Researcher: A histidine on a short helix, with an aspartate close by, marks this site on the Cys-tRNA(Pro)/Cys-tRNA(Cys) deacylase from Alphaproteobacteria.

The target sequence is: MSKTTRATQTLQQAGISFSVHAYEYDPNAERIGLQAAEAMGADPSSVLKTLMVLVDNKPACVILPSDQEVNLKKLASILGGKAAQMMKPTDAERVTGYHVGGISPFGQKKCVPTVLEQSAFEHTQVFMNGGQRGLQVKLDPHAAAAVLDAKVAGVI

The starting 65-residue minibinder is: ESERSEAERELERVLRFMRARGFPRREIRFLRRAYRQYAAFGLYERFFEFLFSYILRQILKRALE

The predicted pose of the binder on its target:
């Protein structure tokens, strides 16, 4: 039986090619952000993490390699704001309709400005959160950016 | 003629055909966004592979409904 989430439904309805990859999620992993890459044996730079942020107190979404950290100053500037900060986990769940560890950029409850880190485009396919802990979607980052109407920029 | 100019002319030809065949406007808008994403990296050939694969999937989807 295939896994179905709002994220996989969004991608299916968009008509783009993607595949679903599951792994055993461990909430106690030393590096929670890197466990998907390790579990799937994938290059960490091709496994992207989805972070919810506030830019001048407005929600935004940034997507970047799991082995990197977001540069909040760059992110704020890219979105035309003055300051950015990480969203509290409970607020991120409320805004997106997902649970922490399973936050996908696809199918969020509210459309928010989205930035996709430019180095992700060094890969022909990337992994992104599939909307559930332990679930990843693999797809062409150009197609992903089109679905998300994402701004592509350097945020590291 | 540049590769970009040739690609844009071909895109518009394909999109006109799709509109004439009744493809939803949302799919046309999506494909223009997708073009911009590939074109920003000079990946015109990859875009057209994506485009024709997308068209095929939508035709097959409708045929199976």

How do they meet?

Modeller: All structures and outcomes here are computed predictions, with no experimental confirmation. That histidine, target H142, lies against binder Q37, Y38 and F41 from helix 2 and L43 from the following loop. The aspartate, target D140, pairs with binder Y38 and with R46 from helix 3. Binder F30 and F50 cover a nonpolar patch around target I16. Each variant is compared with the reference, the best design so far.

Researcher: What does R33L+F41W+R46K do?

Modeller: It is predicted to be severely damaging, leaving no reliable binding pose. In the reference, binder R33 hydrogen-bonds to the target's A146 backbone, F41 rests on target F121 and H142, and R46 forms a salt bridge with target D140. Disturbing any of these could be responsible.

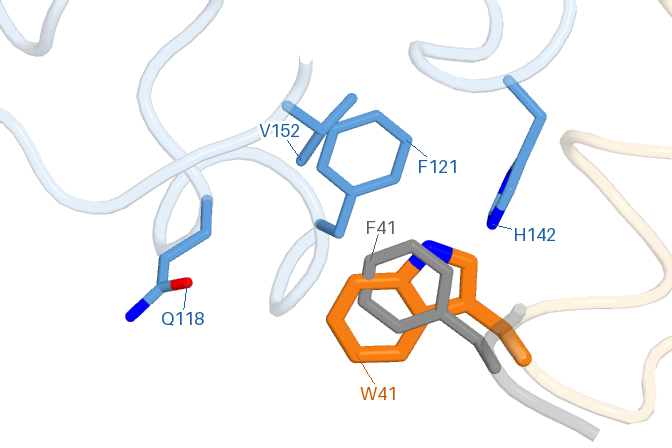
Binder F41W, with the old side chain gray and the new orange, appears beside target F121, H142 and V152 in blue. Each close-up shows one of several predicted models, with close polar atoms joined by dashes; the description keeps to bonds found in a majority of the models.

Researcher: And F30Y+L43F?

Modeller: Predicted binding is greatly reduced, and the binder cannot be placed with confidence. A hydroxyl may suit the target's nonpolar I16, A146 and V147 poorly, or a ring in the binder's loop may crowd target H142.

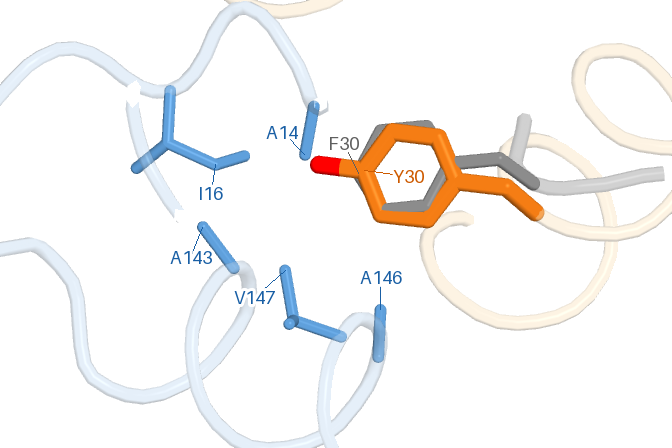
Binder F30Y is shown with target I16, A146 and V147.

Researcher: What about E27H+Q37V+K61L?

Modeller: The modelled interface improves, and this becomes the reference. Binder V37 keeps glutamine's packing against target H142 and A145 but gives up target A146 and a backbone hydrogen bond to A150. Neither binder H27 nor L61 makes a lasting contact, so the gain has no clear explanation.

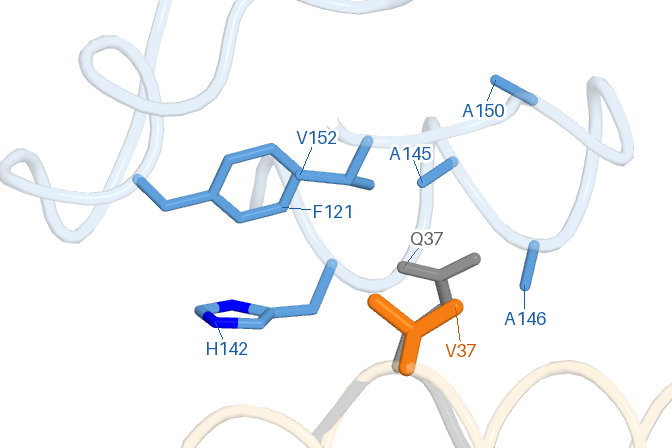
Binder Q37V is shown with target H142, A145, A146 and A150.

Researcher: How does R25E+F30I fare?

Modeller: Predicted binding is essentially unchanged, so the reference stays. Binder position 25 remains off the interface, while I30 trades the target's I16, A146 and V147 for A14. Binder R26 and H27 gain hydrogen bonds to the target's Q13 backbone, perhaps offsetting lost packing on target H142 and I16.

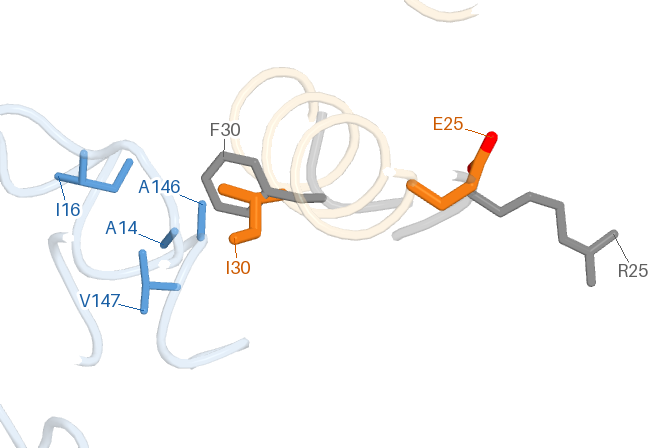
Binder R25E+F30I appears with target A14, I16, A146 and V147.

Researcher: And A34Q+Y38Q?

Modeller: The predicted effect is strongly negative, with no dependable pose. Binder A34 just grazes target A146, where glutamine may not fit. Replacing binder Y38 also removes a ring against target H142 and a hydroxyl bonded to target D140.

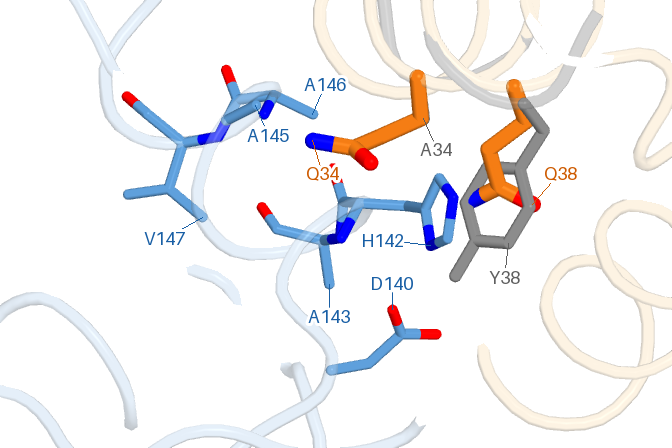
Binder A34Q+Y38Q is laid onto the reference pose near target D140, H142 and A146.

Researcher: What happens with V37Y+F50Y?

Modeller: The modelled interface deteriorates. Binder Y37 reaches further and hydrogen-bonds to the target backbone at A145 and A150, but binder Y50 loses target I16, and binder L43 loses target H142. The new bonds apparently fail to compensate.

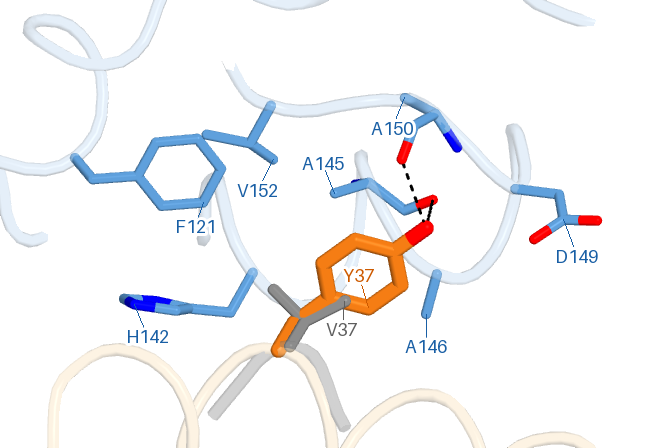
Binder V37Y is drawn with target H142, A145, A150 and V152.

Researcher: And R33T+F41Y?

Modeller: Predicted binding is sharply reduced. Binder T33 touches target A146 but loses arginine's backbone hydrogen bond there and its contact with target D149. Binder Y41 keeps target F121 and H142 but loses V152. Either the shorter reach or the added hydroxyl could be costly.

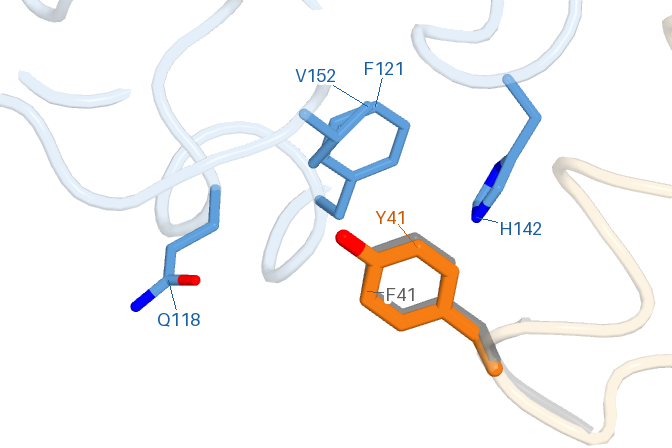
Binder F41Y is shown with target F121, H142 and V152.

Researcher: What about F30L+R57W?

Modeller: The pair is predicted to be damaging. Binder L30 exchanges target I16 for A14. On binder helix 3, W57 still lies against target G15 but lacks arginine's hydrogen bond to that backbone. Either change could account for the result.

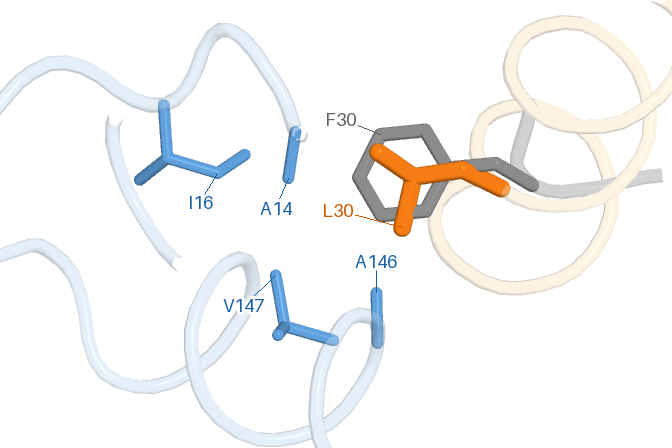
Binder F30L appears with target A14, I16, A146 and V147.

Researcher: How does V37M+Y38L fare?

Modeller: The modelled interface deteriorates badly, and no trustworthy pose emerges. Leucine cannot replace the hydrogen bond from binder Y38 to target D140, and methionine may fit less well than valine against target H142 and A145.

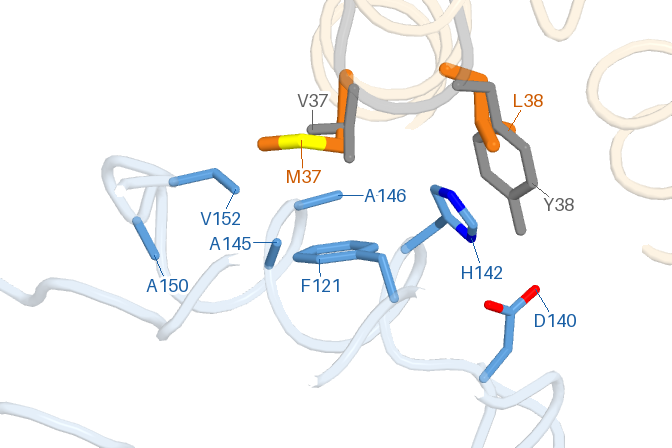
Binder V37M+Y38L is drawn with target D140, H142 and A145.

Researcher: And F30I+L43V?

Modeller: This is predicted to be advantageous, and both edits are kept. Binder I30 again moves onto target A14, V43 holds target H142, and binder V37 gains target F121, although binder F41 leaves H142. Since F30I is neutral alongside R25E, the smaller loop residue may be helping, but neither edit is tested alone.

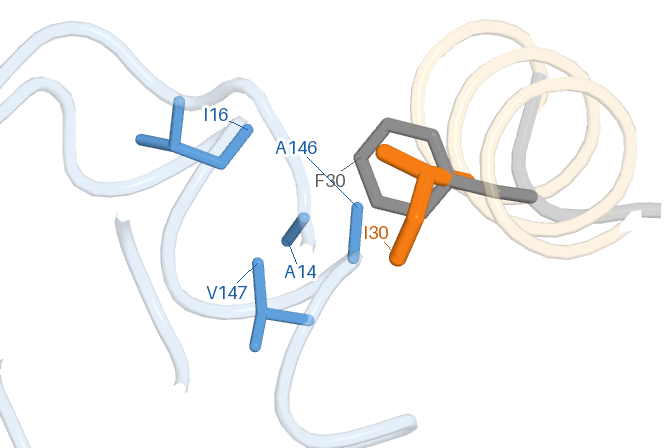
Binder F30I is shown with target A14, I16, A146 and V147.

Researcher: What does V37H+Y54S do?

Modeller: Its predicted effect is strongly negative. Binder H37 swaps target F121 for A146. On binder helix 3, S54 hydrogen-bonds to the target's G15 backbone, but tyrosine's bond to target A14 and its packing over A14 and G15 disappear. Lost nonpolar coverage is a plausible cause.

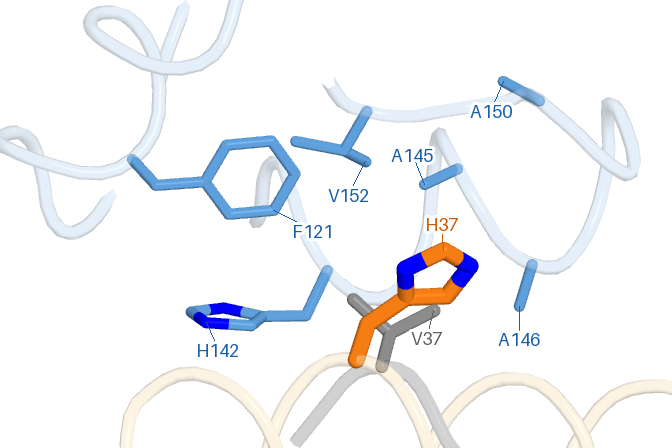
Binder V37H appears with target F121, H142, A145 and A146.

Researcher: And R26Q+L64A?

Modeller: Predicted binding is improved, making this the reference. Binder Q26 only brushes target Q13 and A14, whereas arginine hydrogen-bonds to the Q13 backbone. Binder position 64 has no persistent contact either way. The contacts do not explain the gain.

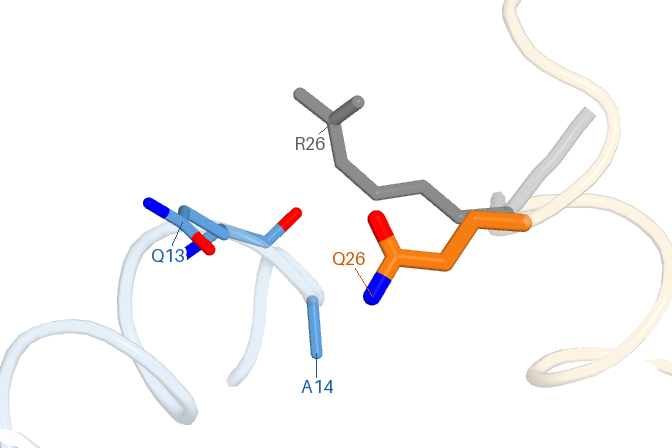
Binder R26Q is drawn with target Q13 and A14.

Researcher: What about Q26N+R46Q+F50S?

Modeller: The combination is predicted to be highly damaging. Binder N26 gains a hydrogen bond to the target's Q13 backbone, but Q46 loses the salt bridge to target D140 and the backbone bond to T124. Binder S50 no longer covers target I16. Those losses probably outweigh the gain.

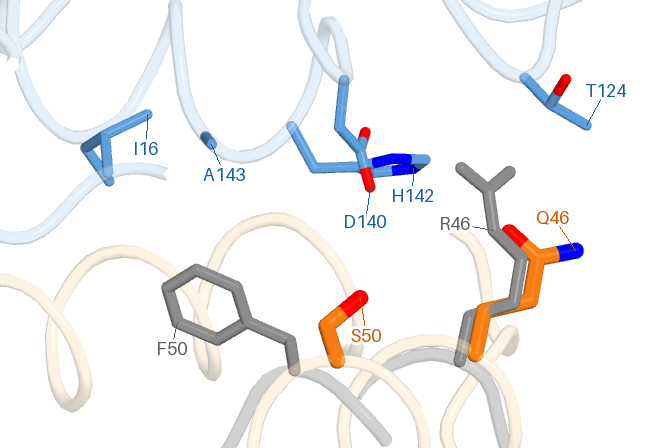
Binder R46Q+F50S is shown with target I16, T124 and D140.

Researcher: And Y38L+Y54L?

Modeller: Predicted binding is greatly reduced, with the binder's placement uncertain. Each binder tyrosine combines packing with a hydrogen bond, Y38 to target D140 and Y54 to the target's A14 backbone. Leucine offers neither ring nor hydroxyl, which may explain the result.

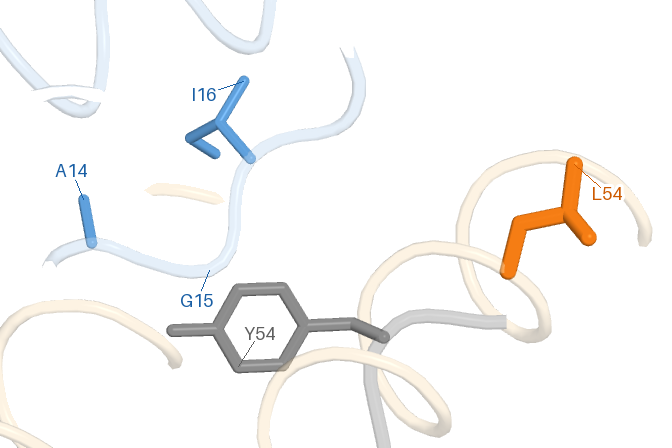
Binder Y54L is laid onto the reference pose beside target A14, G15 and I16.

Researcher: How does R33P+R36Y+F41M fare?

Modeller: The modelled interface deteriorates severely, leaving no credible pose. Proline removes binder R33's salt bridge to target D149 and may distort helix 2. Methionine replaces the ring against target F121 and V152, while binder R36 has no stable contact to lose.

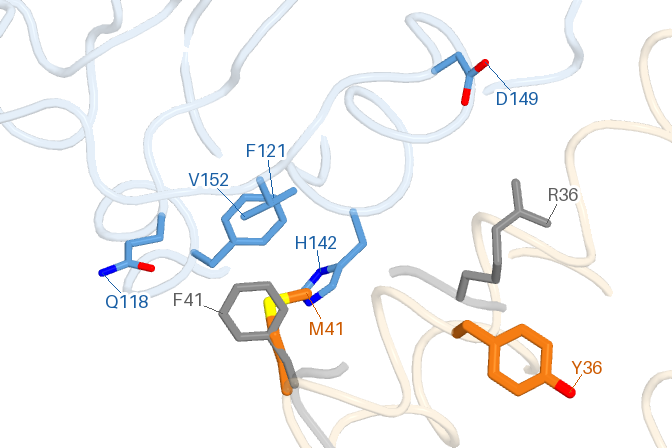
Binder R36Y+F41M is laid onto the reference pose near target F121, D149 and V152.

Researcher: And S53D+Q58T?

Modeller: The predicted effect is positive, and both edits carry forward. Binder D53 only skims target S17, and T58, like glutamine, grazes target G15. The benefit may be indirect: binder H27 gains target Q13 and A14, and binder Y54 shifts its packing from target A14 to I16.

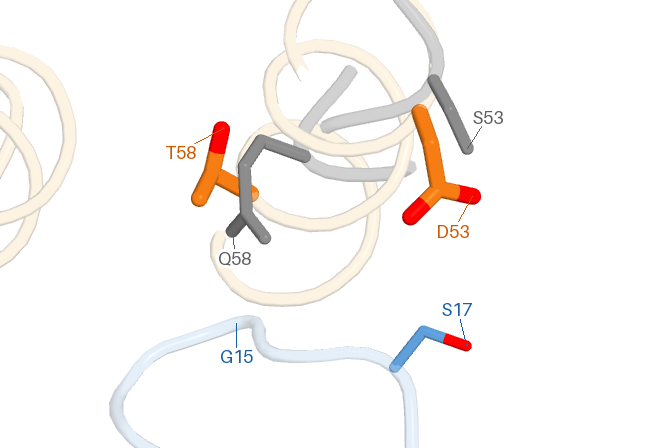
Binder S53D+Q58T appears with target G15 and S17.

Researcher: What does E8R+Y54F do?

Modeller: It is predicted to be tolerated, without a gain, so the reference stays. Binder position 8, on helix 1, is off the interface. Binder F54 keeps target G15 but loses I16 and the A14 backbone bond. Set beside the serine and leucine variants, this suggests that the ring matters more than the hydroxyl.

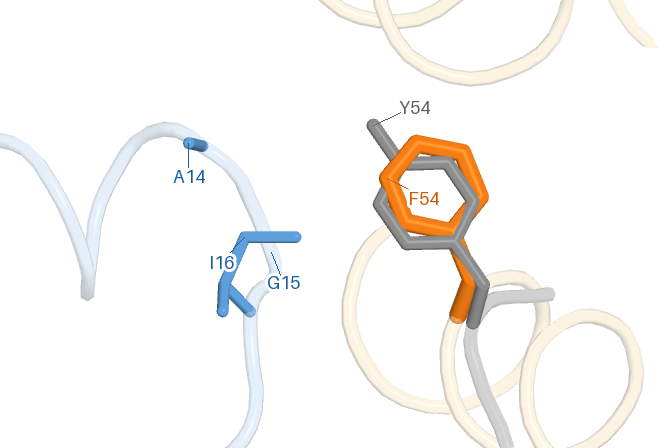
Binder Y54F is drawn with target A14, G15 and I16.

Researcher: Which design is best overall?

Modeller: The one carrying R26Q+E27H+F30I+Q37V+L43V+S53D+Q58T+K61L+L64A. Its predicted binding is greatly improved over the start, with a confidently modelled interface.

Its sequence is: ESERSEAERELERVLRFMRARGFPRQHIRILRRAYRVYAAFGVYERFFEFLFDYILRTILLRAAE

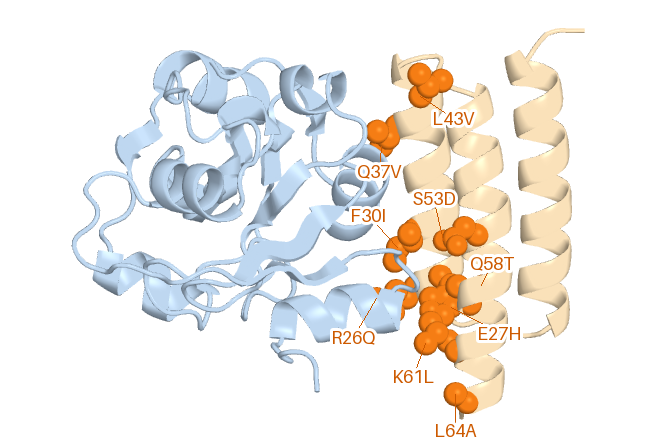
The final complex shows the target pale blue, the binder pale orange and side chains differing from the start as orange spheres.

Researcher: What does this target want from a binder?

Modeller: Because the edits come in groups, individual preferences are inferences. The predictions favor compact nonpolar residues at binder 37 and 43 against target H142, with tyrosine at 38 reaching target D140. They favor arginines at binder 46 and 33, pairing with target D140 and D149, and at 57 beside target S17.

For packing, they favor binder F41 on target F121 and V152, F50 on target I16 and A143, I30 on target A14 and V147, and an aromatic ring at 54 over target G15. They disfavor variants that enlarge binder V37, add hydroxyls at 30, 41 or 50, replace those arginines, or remove the rings at 38 and 54.